Side-chain changes in a nanobody against a MazG-like protein

The target is an NTP pyrophosphohydrolase MazG-like domain-containing protein from Campylobacterales: MKNLNKLIELVAYKHKLDTKRANPKYYTDMKWILGAIISEVEEVKEEMKPNNKAHLEDELSDILWGWLTLVENLKNKGLVGSHKDIFSRGLKKYEERILPLKGTSEDHAIWKEVKAKQKEALEEERITRLKEDKDATNTLRVG

The starting binder is a nanobody: DVQLVESGGGLVQPGGSLRLSCAASESIVRYHNMAWYRQGPGEQRELVAVIFAFDDTDYADSVKGRFTISRDNAKNMVYLLMSNLRPEDTAVYYCNRNEFGPWGQGTQVTVSS

Backbone model:
């Protein structure tokens, strides 16, 4: 957790540097960042060999960095919350799906049922946020 | 370290065409974003065209509709097909995976009557 928090701080710092570059498009363009993540996945495949721990760890860290970079850029565009908001969403999602599993053939059905409920909850959340945004806008624009 | 070597430049008349090539020393073209840049006399290096790892492309407005970037993953090659060339396209052209380098020697394109 301490190292991950430092990586989050570091990616925010790098984002500030990237916005100042002569051609910031590389570093802030969503297509470029997604392409970089694809590249790191392919490099992990190449490093999956016997006796290659350090290189494999290096490439796995590049996937993590790519993800952190993507989230930082999406956050700065207002499309998502923080890295920690996404961690919390993921934790809730996977705790709910995994904790009821028993290691039996029933697990597929359990997973699907929880997933369906979570999809419904996500849509309800989206609708609620739309109502809150409209209410806030109407309050501020009372004329 | 991956080496990128540009070739295919030359002297051409306005309206002419050229195809530039970028040879990679390793099998990286197929899964990296690749781009062509150019630098005219006394100018900053500018992005001209990009081909993303997922095969979408993008172009500077000044070359859109005239230039086409492509790649051949089997040969580890990236290409820039330049059509309807203009004097303002005169520059040294470079390929790279990012704007920081290291940069190769590039290939000179000169458009002159």

The site combines helical target residues, notably Tyr26, Tyr27 and the stretch from Lys31 to Glu43, with loop residues such as Arg21 and Asp29. It offers aromatic rings as well as both kinds of charge. Numbering is sequential along each chain, without an antibody scheme. All structures and binding effects here are computed estimates that experiments would have to confirm. Every change is made in the binder, starting from the best design so far, called the parent sequence.

Round 1 makes F52Y in CDR2 and E99M in CDR3. Phe52 lies against target Lys31 and Trp32, and Glu99 against target Tyr27. The variant is predicted to bind more strongly than the starting design. Tyr52 keeps the old contacts and hydrogen-bonds to target Asp29, while Met99 touches target Tyr26, Tyr27 and Trp32. The added hydroxyl and a greasy chain among aromatic rings may both help, despite binder Asp58 now sitting near the like-charged target Asp29. Both changes carry forward.

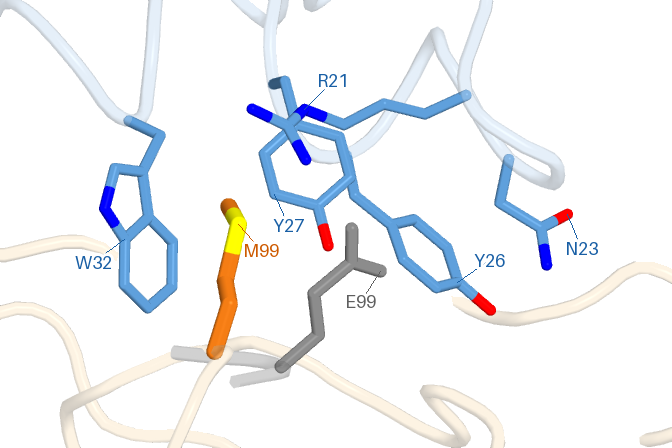
E99M is shown with target Tyr26, Tyr27 and Trp32, with the old side chain gray, the new one orange and target residues blue. Only one of the repeated predictions is pictured each time, with dashes for its possible hydrogen bonds; the description keeps to bonds found in a majority of the models.

Round 2 makes H32N and N33Y in CDR1. His32 touches target Ser39, while Asn33 rests on target Trp32 and Gly35 and hydrogen-bonds to that tryptophan's backbone. Once these changes are made, the predicted interaction is severely undermined. No reliable bound arrangement emerges. Tyrosine may be too large for a spot so close to the helix backbone. The parent sequence stays.

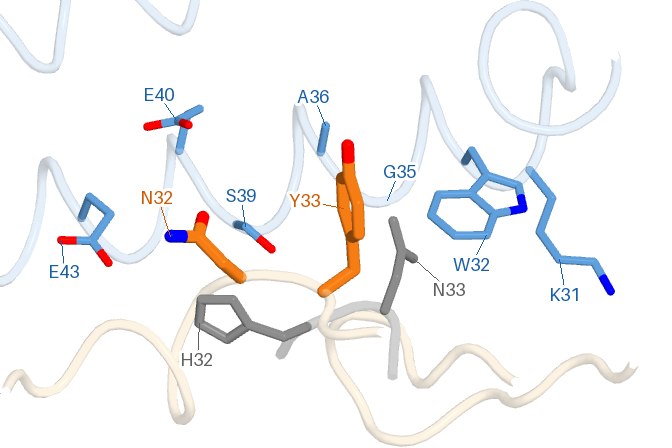
N33Y and H32N are shown with target Trp32, Gly35 and Ser39.

Round 3 makes Y31L, Y52K, F54H and F100L. Tyr31 contacts target Ser39 and Glu42, Tyr52 bonds to target Asp29, Phe54 covers the target helix from Lys31 to Ile38, and Phe100 touches target Tyr27. The variant's predicted affinity sinks far below that of the parent sequence, and it is dropped. The model cannot place it with confidence. Altering so much aromatic surface could be responsible, as could putting a lysine beside target Lys31.

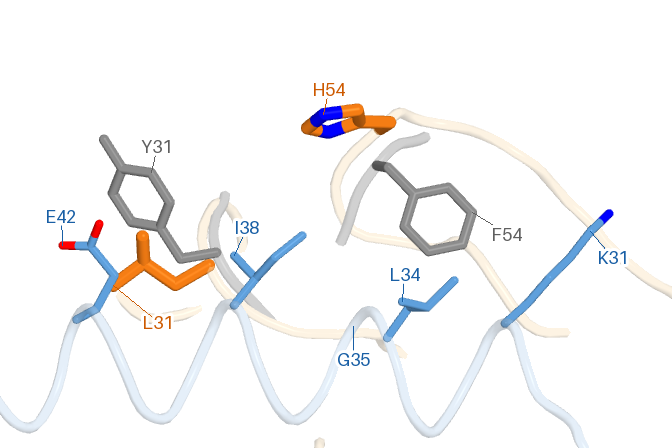
F54H and Y31L, laid onto the earlier design's pose, are shown with target Lys31, Leu34, Ile38 and Glu42.

Round 4 makes V29P and Y31R in CDR1. Val29 has no lasting contact, while Tyr31 touches target Glu42 and hydrogen-bonds through backbone to target Ser39. Introduce these and the prediction is an improvement in binding. Pro29 settles against target Ser39, Glu42 and Glu43. Arg31 keeps the hydrogen bond, touches target Ile38 and forms a salt bridge with target Glu42, which also gains a backbone hydrogen bond with binder Arg30. Proline may steady the loop while arginine complements the acidic patch. Both are kept.

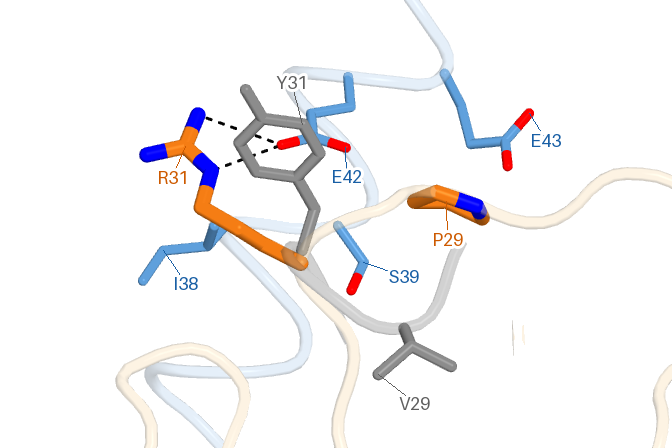
Y31R and V29P are shown with target Ile38, Ser39, Glu42 and Glu43.

Round 5 makes A35F, D56F and F100D. Ala35 touches target Trp32, Asp56 forms a salt bridge with target Lys31, and Phe100 leans on target Tyr27. With these changes, the binder is expected to grip the target far more loosely than the parent sequence does. No dependable complex is found. Crowding at the target tryptophan, the missing charge pair and an acid in place of a ring are all possible causes. None of the changes is kept.

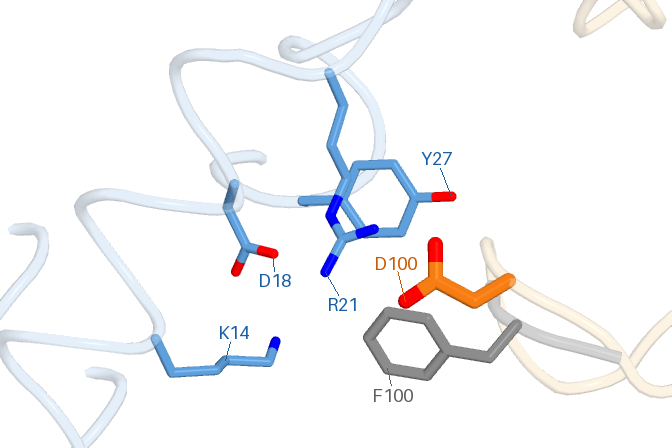
F100D, laid onto the earlier design's pose, is shown with target Lys14, Asp18, Arg21 and Tyr27.

Round 6 makes I28L, F54W, D56E and N98S. Ile28 has no steady contact, Phe54 lies on target Lys31, Gly35 and Ile38, Asp56 pairs with target Lys31, and Asn98 grazes target Trp32. The variant is expected to show stronger binding than the parent sequence. Trp54 spans target Lys31, Leu34 and Ile38, and Glu56 lies along that lysine while keeping the salt bridge. Leu28 and Ser98 add no contacts, and binder Arg31 loses its hydrogen bond to target Ser39. Fuller coverage of the helix by CDR2 is a plausible explanation. All four carry forward.

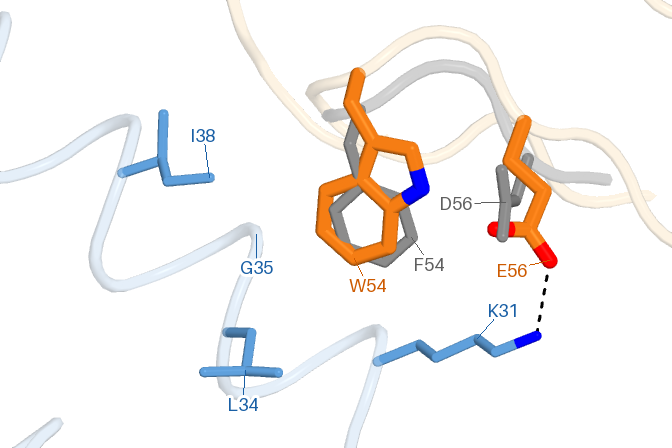
F54W and D56E are shown with target Lys31, Leu34, Gly35 and Ile38.

Round 7 makes R31I and F100N. Arg31 touches target Ile38 and pairs with target Glu42, and Phe100 now contacts target Lys14, Arg21 and Tyr27. Once both changes are made, the computed interaction is greatly weakened. Ile31 retains only target Ile38, and Asn100 only target Tyr27, albeit with a hydrogen bond. The shorter side chains seem to give up too much reach, and the parent sequence stands.

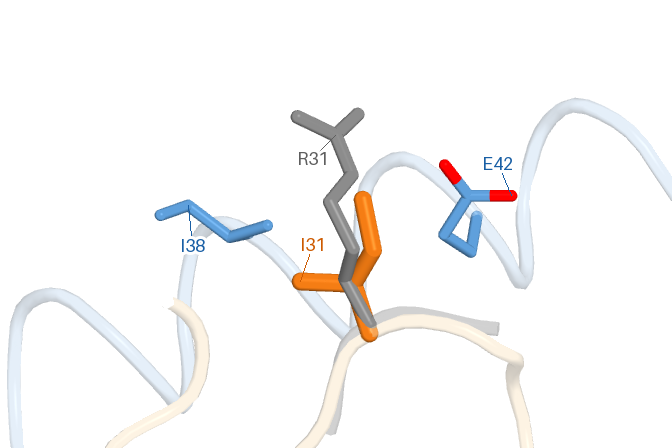
R31I is shown with target Ile38 and Glu42.

Round 8 makes S98R, F100M and G101D in CDR3. Ser98 only brushes target Trp32, Phe100 touches target Lys14, Arg21 and Tyr27, and Gly101 has no regular partner. The variant's modelled affinity rises above that of the parent sequence. Arg98 forms salt bridges with target Glu40 and Glu43, Met100 keeps only target Lys14, and Asp101 makes no steady contact. Framework Tyr37 also rests on target Tyr26. The new charge pairing is the likeliest contributor, though it is not tested alone. All three are adopted.

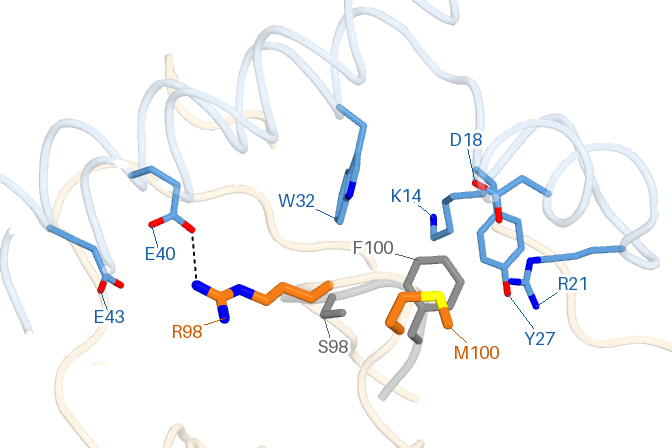
F100M and S98R are shown with target Lys14, Arg21, Tyr27, Glu40 and Glu43.

Round 9 makes P29T, R31Y and R98Y. Pro29 sits on target Ser39, Glu42 and Glu43. Arg31 touches target Ile38 and Glu42, now without a salt bridge, and Arg98 pairs with target Glu40 and Glu43. Introduce these and the prediction is a steep decline in binding. Thr29 loses touch, Tyr31 resumes its original contacts, and Tyr98 trades the salt bridges for contact with target Trp32. Neutral rings apparently serve this acidic region poorly. The variant is set aside.

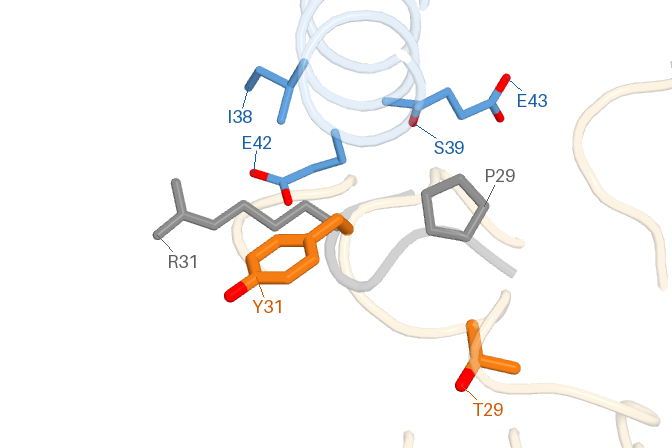
R31Y and P29T are shown with target Ile38, Ser39, Glu42 and Glu43.

Round 10 makes Y52G and E56D in CDR2. Tyr52 bonds to target Asp29 and lies on target Lys31 and Trp32, and Glu56 pairs with that lysine. After these changes, the binder is predicted to hold the target much more loosely, so the parent sequence remains. The variant's placement is uncertain. Aspartate at 56 forms the salt bridge in earlier designs, which makes the missing ring the stronger suspect.

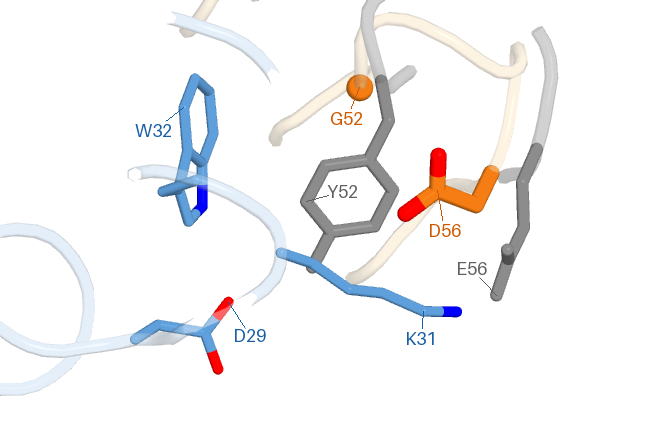
Y52G and E56D are shown with target Asp29, Lys31 and Trp32.

Round 11 makes N33A and M99W. Asn33 hydrogen-bonds to the backbone of target Trp32, and Met99 rests on target Tyr27. The variant is expected to bind far more weakly than the parent sequence, and is discarded. It yields no trustworthy pose. Alanine has no side-chain group for the hydrogen bond, and tryptophan may not fit where flexible methionine does.

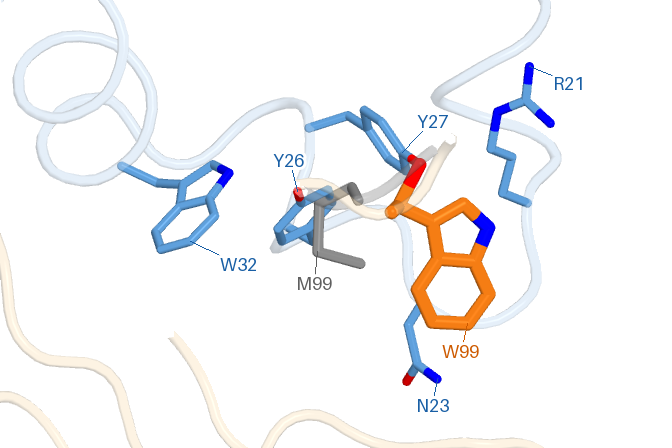
M99W is shown with target Tyr26, Tyr27 and Trp32.

Round 12 makes A35S, V50I, A53V and R97I. Ala35 and Val50 touch target Trp32, Arg97 grazes it, and Ala53 sits on target Gly35 and Ile38. With these in place, the modelled interaction is badly undermined. Each new residue keeps its old partners, so local contacts do not explain the result. Elsewhere, binder Pro29 leaves target Ser39 and Glu42, and binder Arg98 loses target Glu40, perhaps because the added bulk shifts the binder. The parent sequence is retained.

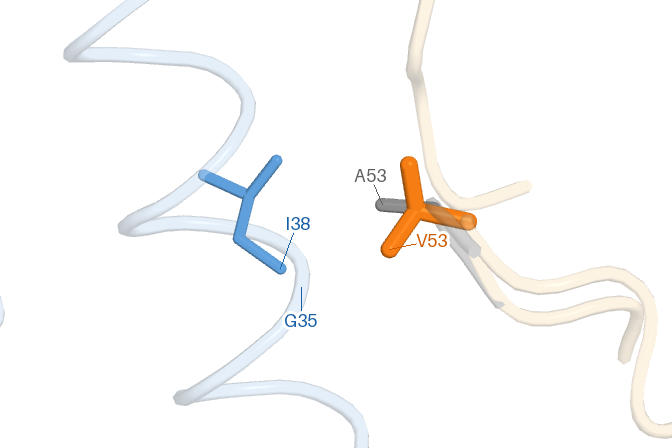
A53V is shown with target Gly35 and Ile38.

Round 13 makes N33G, A35P and R98I. Asn33 and Ala35 both meet target Trp32, and Arg98 pairs with target Glu40 and Glu43. The variant's computed affinity falls well below that of the parent sequence, and it goes no further. No convincing complex appears. The side chains behind the hydrogen bond and salt bridges are gone, and proline may distort the binder's strand.

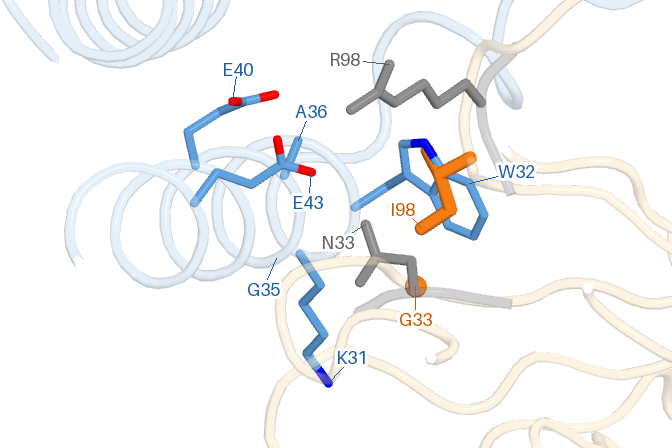
R98I and N33G, laid onto the earlier design's pose, are shown with target Trp32, Gly35, Glu40 and Glu43.

Round 14 makes P29V and M100V. Pro29 lies on target Ser39, Glu42 and Glu43, and Met100 on target Lys14. Introduce the two valines and the expected result is a sharp drop in binding. Val29 has no stable contact and Val100 just skims target Tyr27. Binder Arg98 loses target Glu40, and binder Arg30 comes near the like-charged target Lys45. This suggests that proline helps seat CDR1, though the shorter chain at 100 may also matter. Neither is kept.

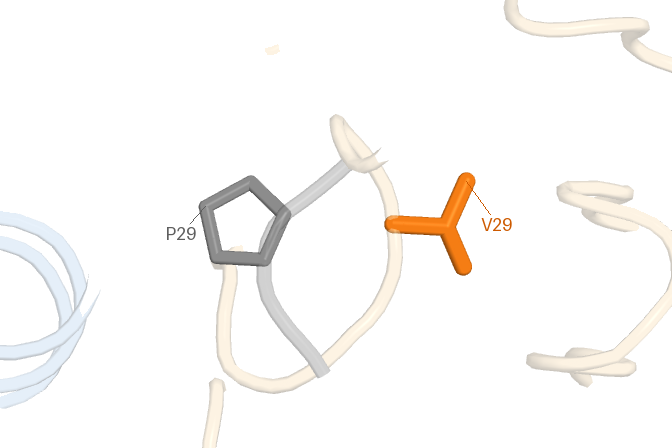
P29V is shown with the old binder laid onto the new pose, with no target residue close enough to be drawn.

Round 15 makes P29E, R31N and R97A. Pro29 and Arg31 together cover target Ile38, Ser39, Glu42 and Glu43, while Arg97 scarcely meets target Trp32. Once these changes are made, the binder is expected to grip much less tightly than the parent sequence, which stays. Glu29 makes no lasting contact, Asn31 keeps only target Ile38, and Ala97 remains marginal. The target's glutamates may repel the new acid, and asparagine seems too short to reach them.

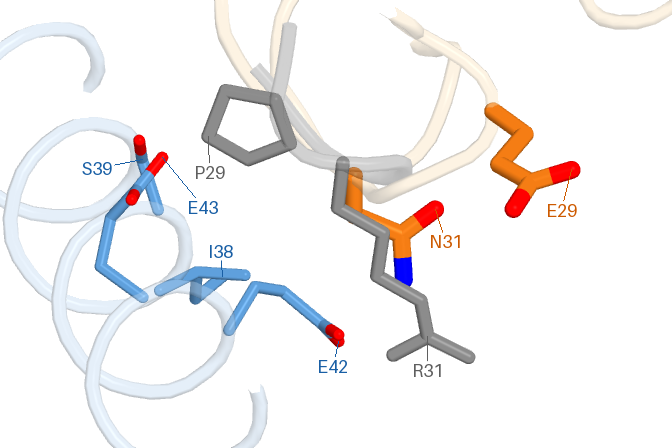
R31N and P29E are shown with target Ile38, Ser39, Glu42 and Glu43.

Round 16 makes R31I and R97Q. Arg31 lies on target Ile38 and Glu42, and Arg97 brushes target Trp32. The variant is predicted to show much weaker binding than the parent sequence, and is not kept. Ile31 holds target Ile38 and gains a backbone hydrogen bond to target Ser39 but loses Glu42, while Gln97 stays peripheral. The lost glutamate contact may matter, as may removing positive charge near an acidic surface.

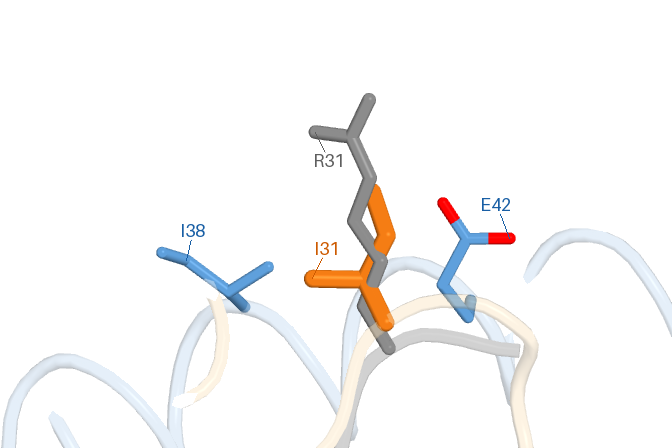
R31I is shown with target Ile38 and Glu42.

The best design overall comes from round 8, with a confidently modelled interface and far better predicted binding than the start: DVQLVESGGGLVQPGGSLRLSCAASESLPRRHNMAWYRQGPGEQRELVAVIYAWDETDYADSVKGRFTISRDNAKNMVYLLMSNLRPEDTAVYYCNRRMMDPWGQGTQVTVSS

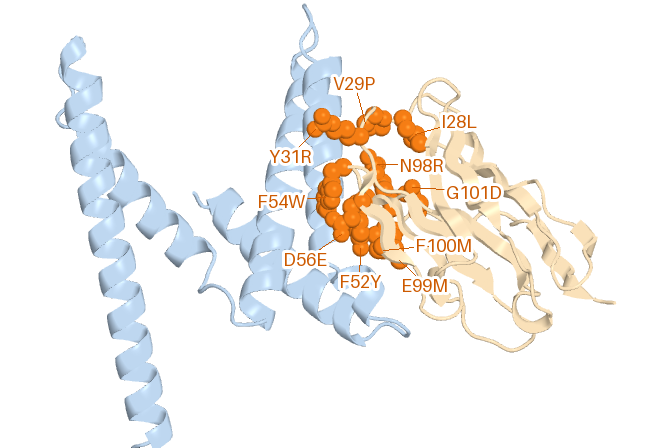
The whole final complex is shown with the target pale blue, the binder pale orange and side chains that differ from the start as orange spheres.

Since changes always come in groups, individual preferences remain inferences. Facing target Glu40, Glu42 and Glu43, the predictions favor arginines at binder positions 31 and 98, with proline at 29. Around target Trp32 and Gly35, they favor Asn33 for its hydrogen bond and compact residues at 35, 50 and 53. Along target Asp29, Lys31, Leu34 and Ile38, they favor tyrosine at 52, a large aromatic at 54 and an acid at 56. Methionines at 99 and 100 suit target Tyr27 and Lys14, while framework Tyr37 and Leu47 hold target Tyr26.

The predictions argue against removing positive charge near the target's glutamates, adding an acid at binder position 29, replacing Asn33 or stripping the rings from CDR2. They also discourage extra bulk around target Trp32 and short side chains at binder position 100.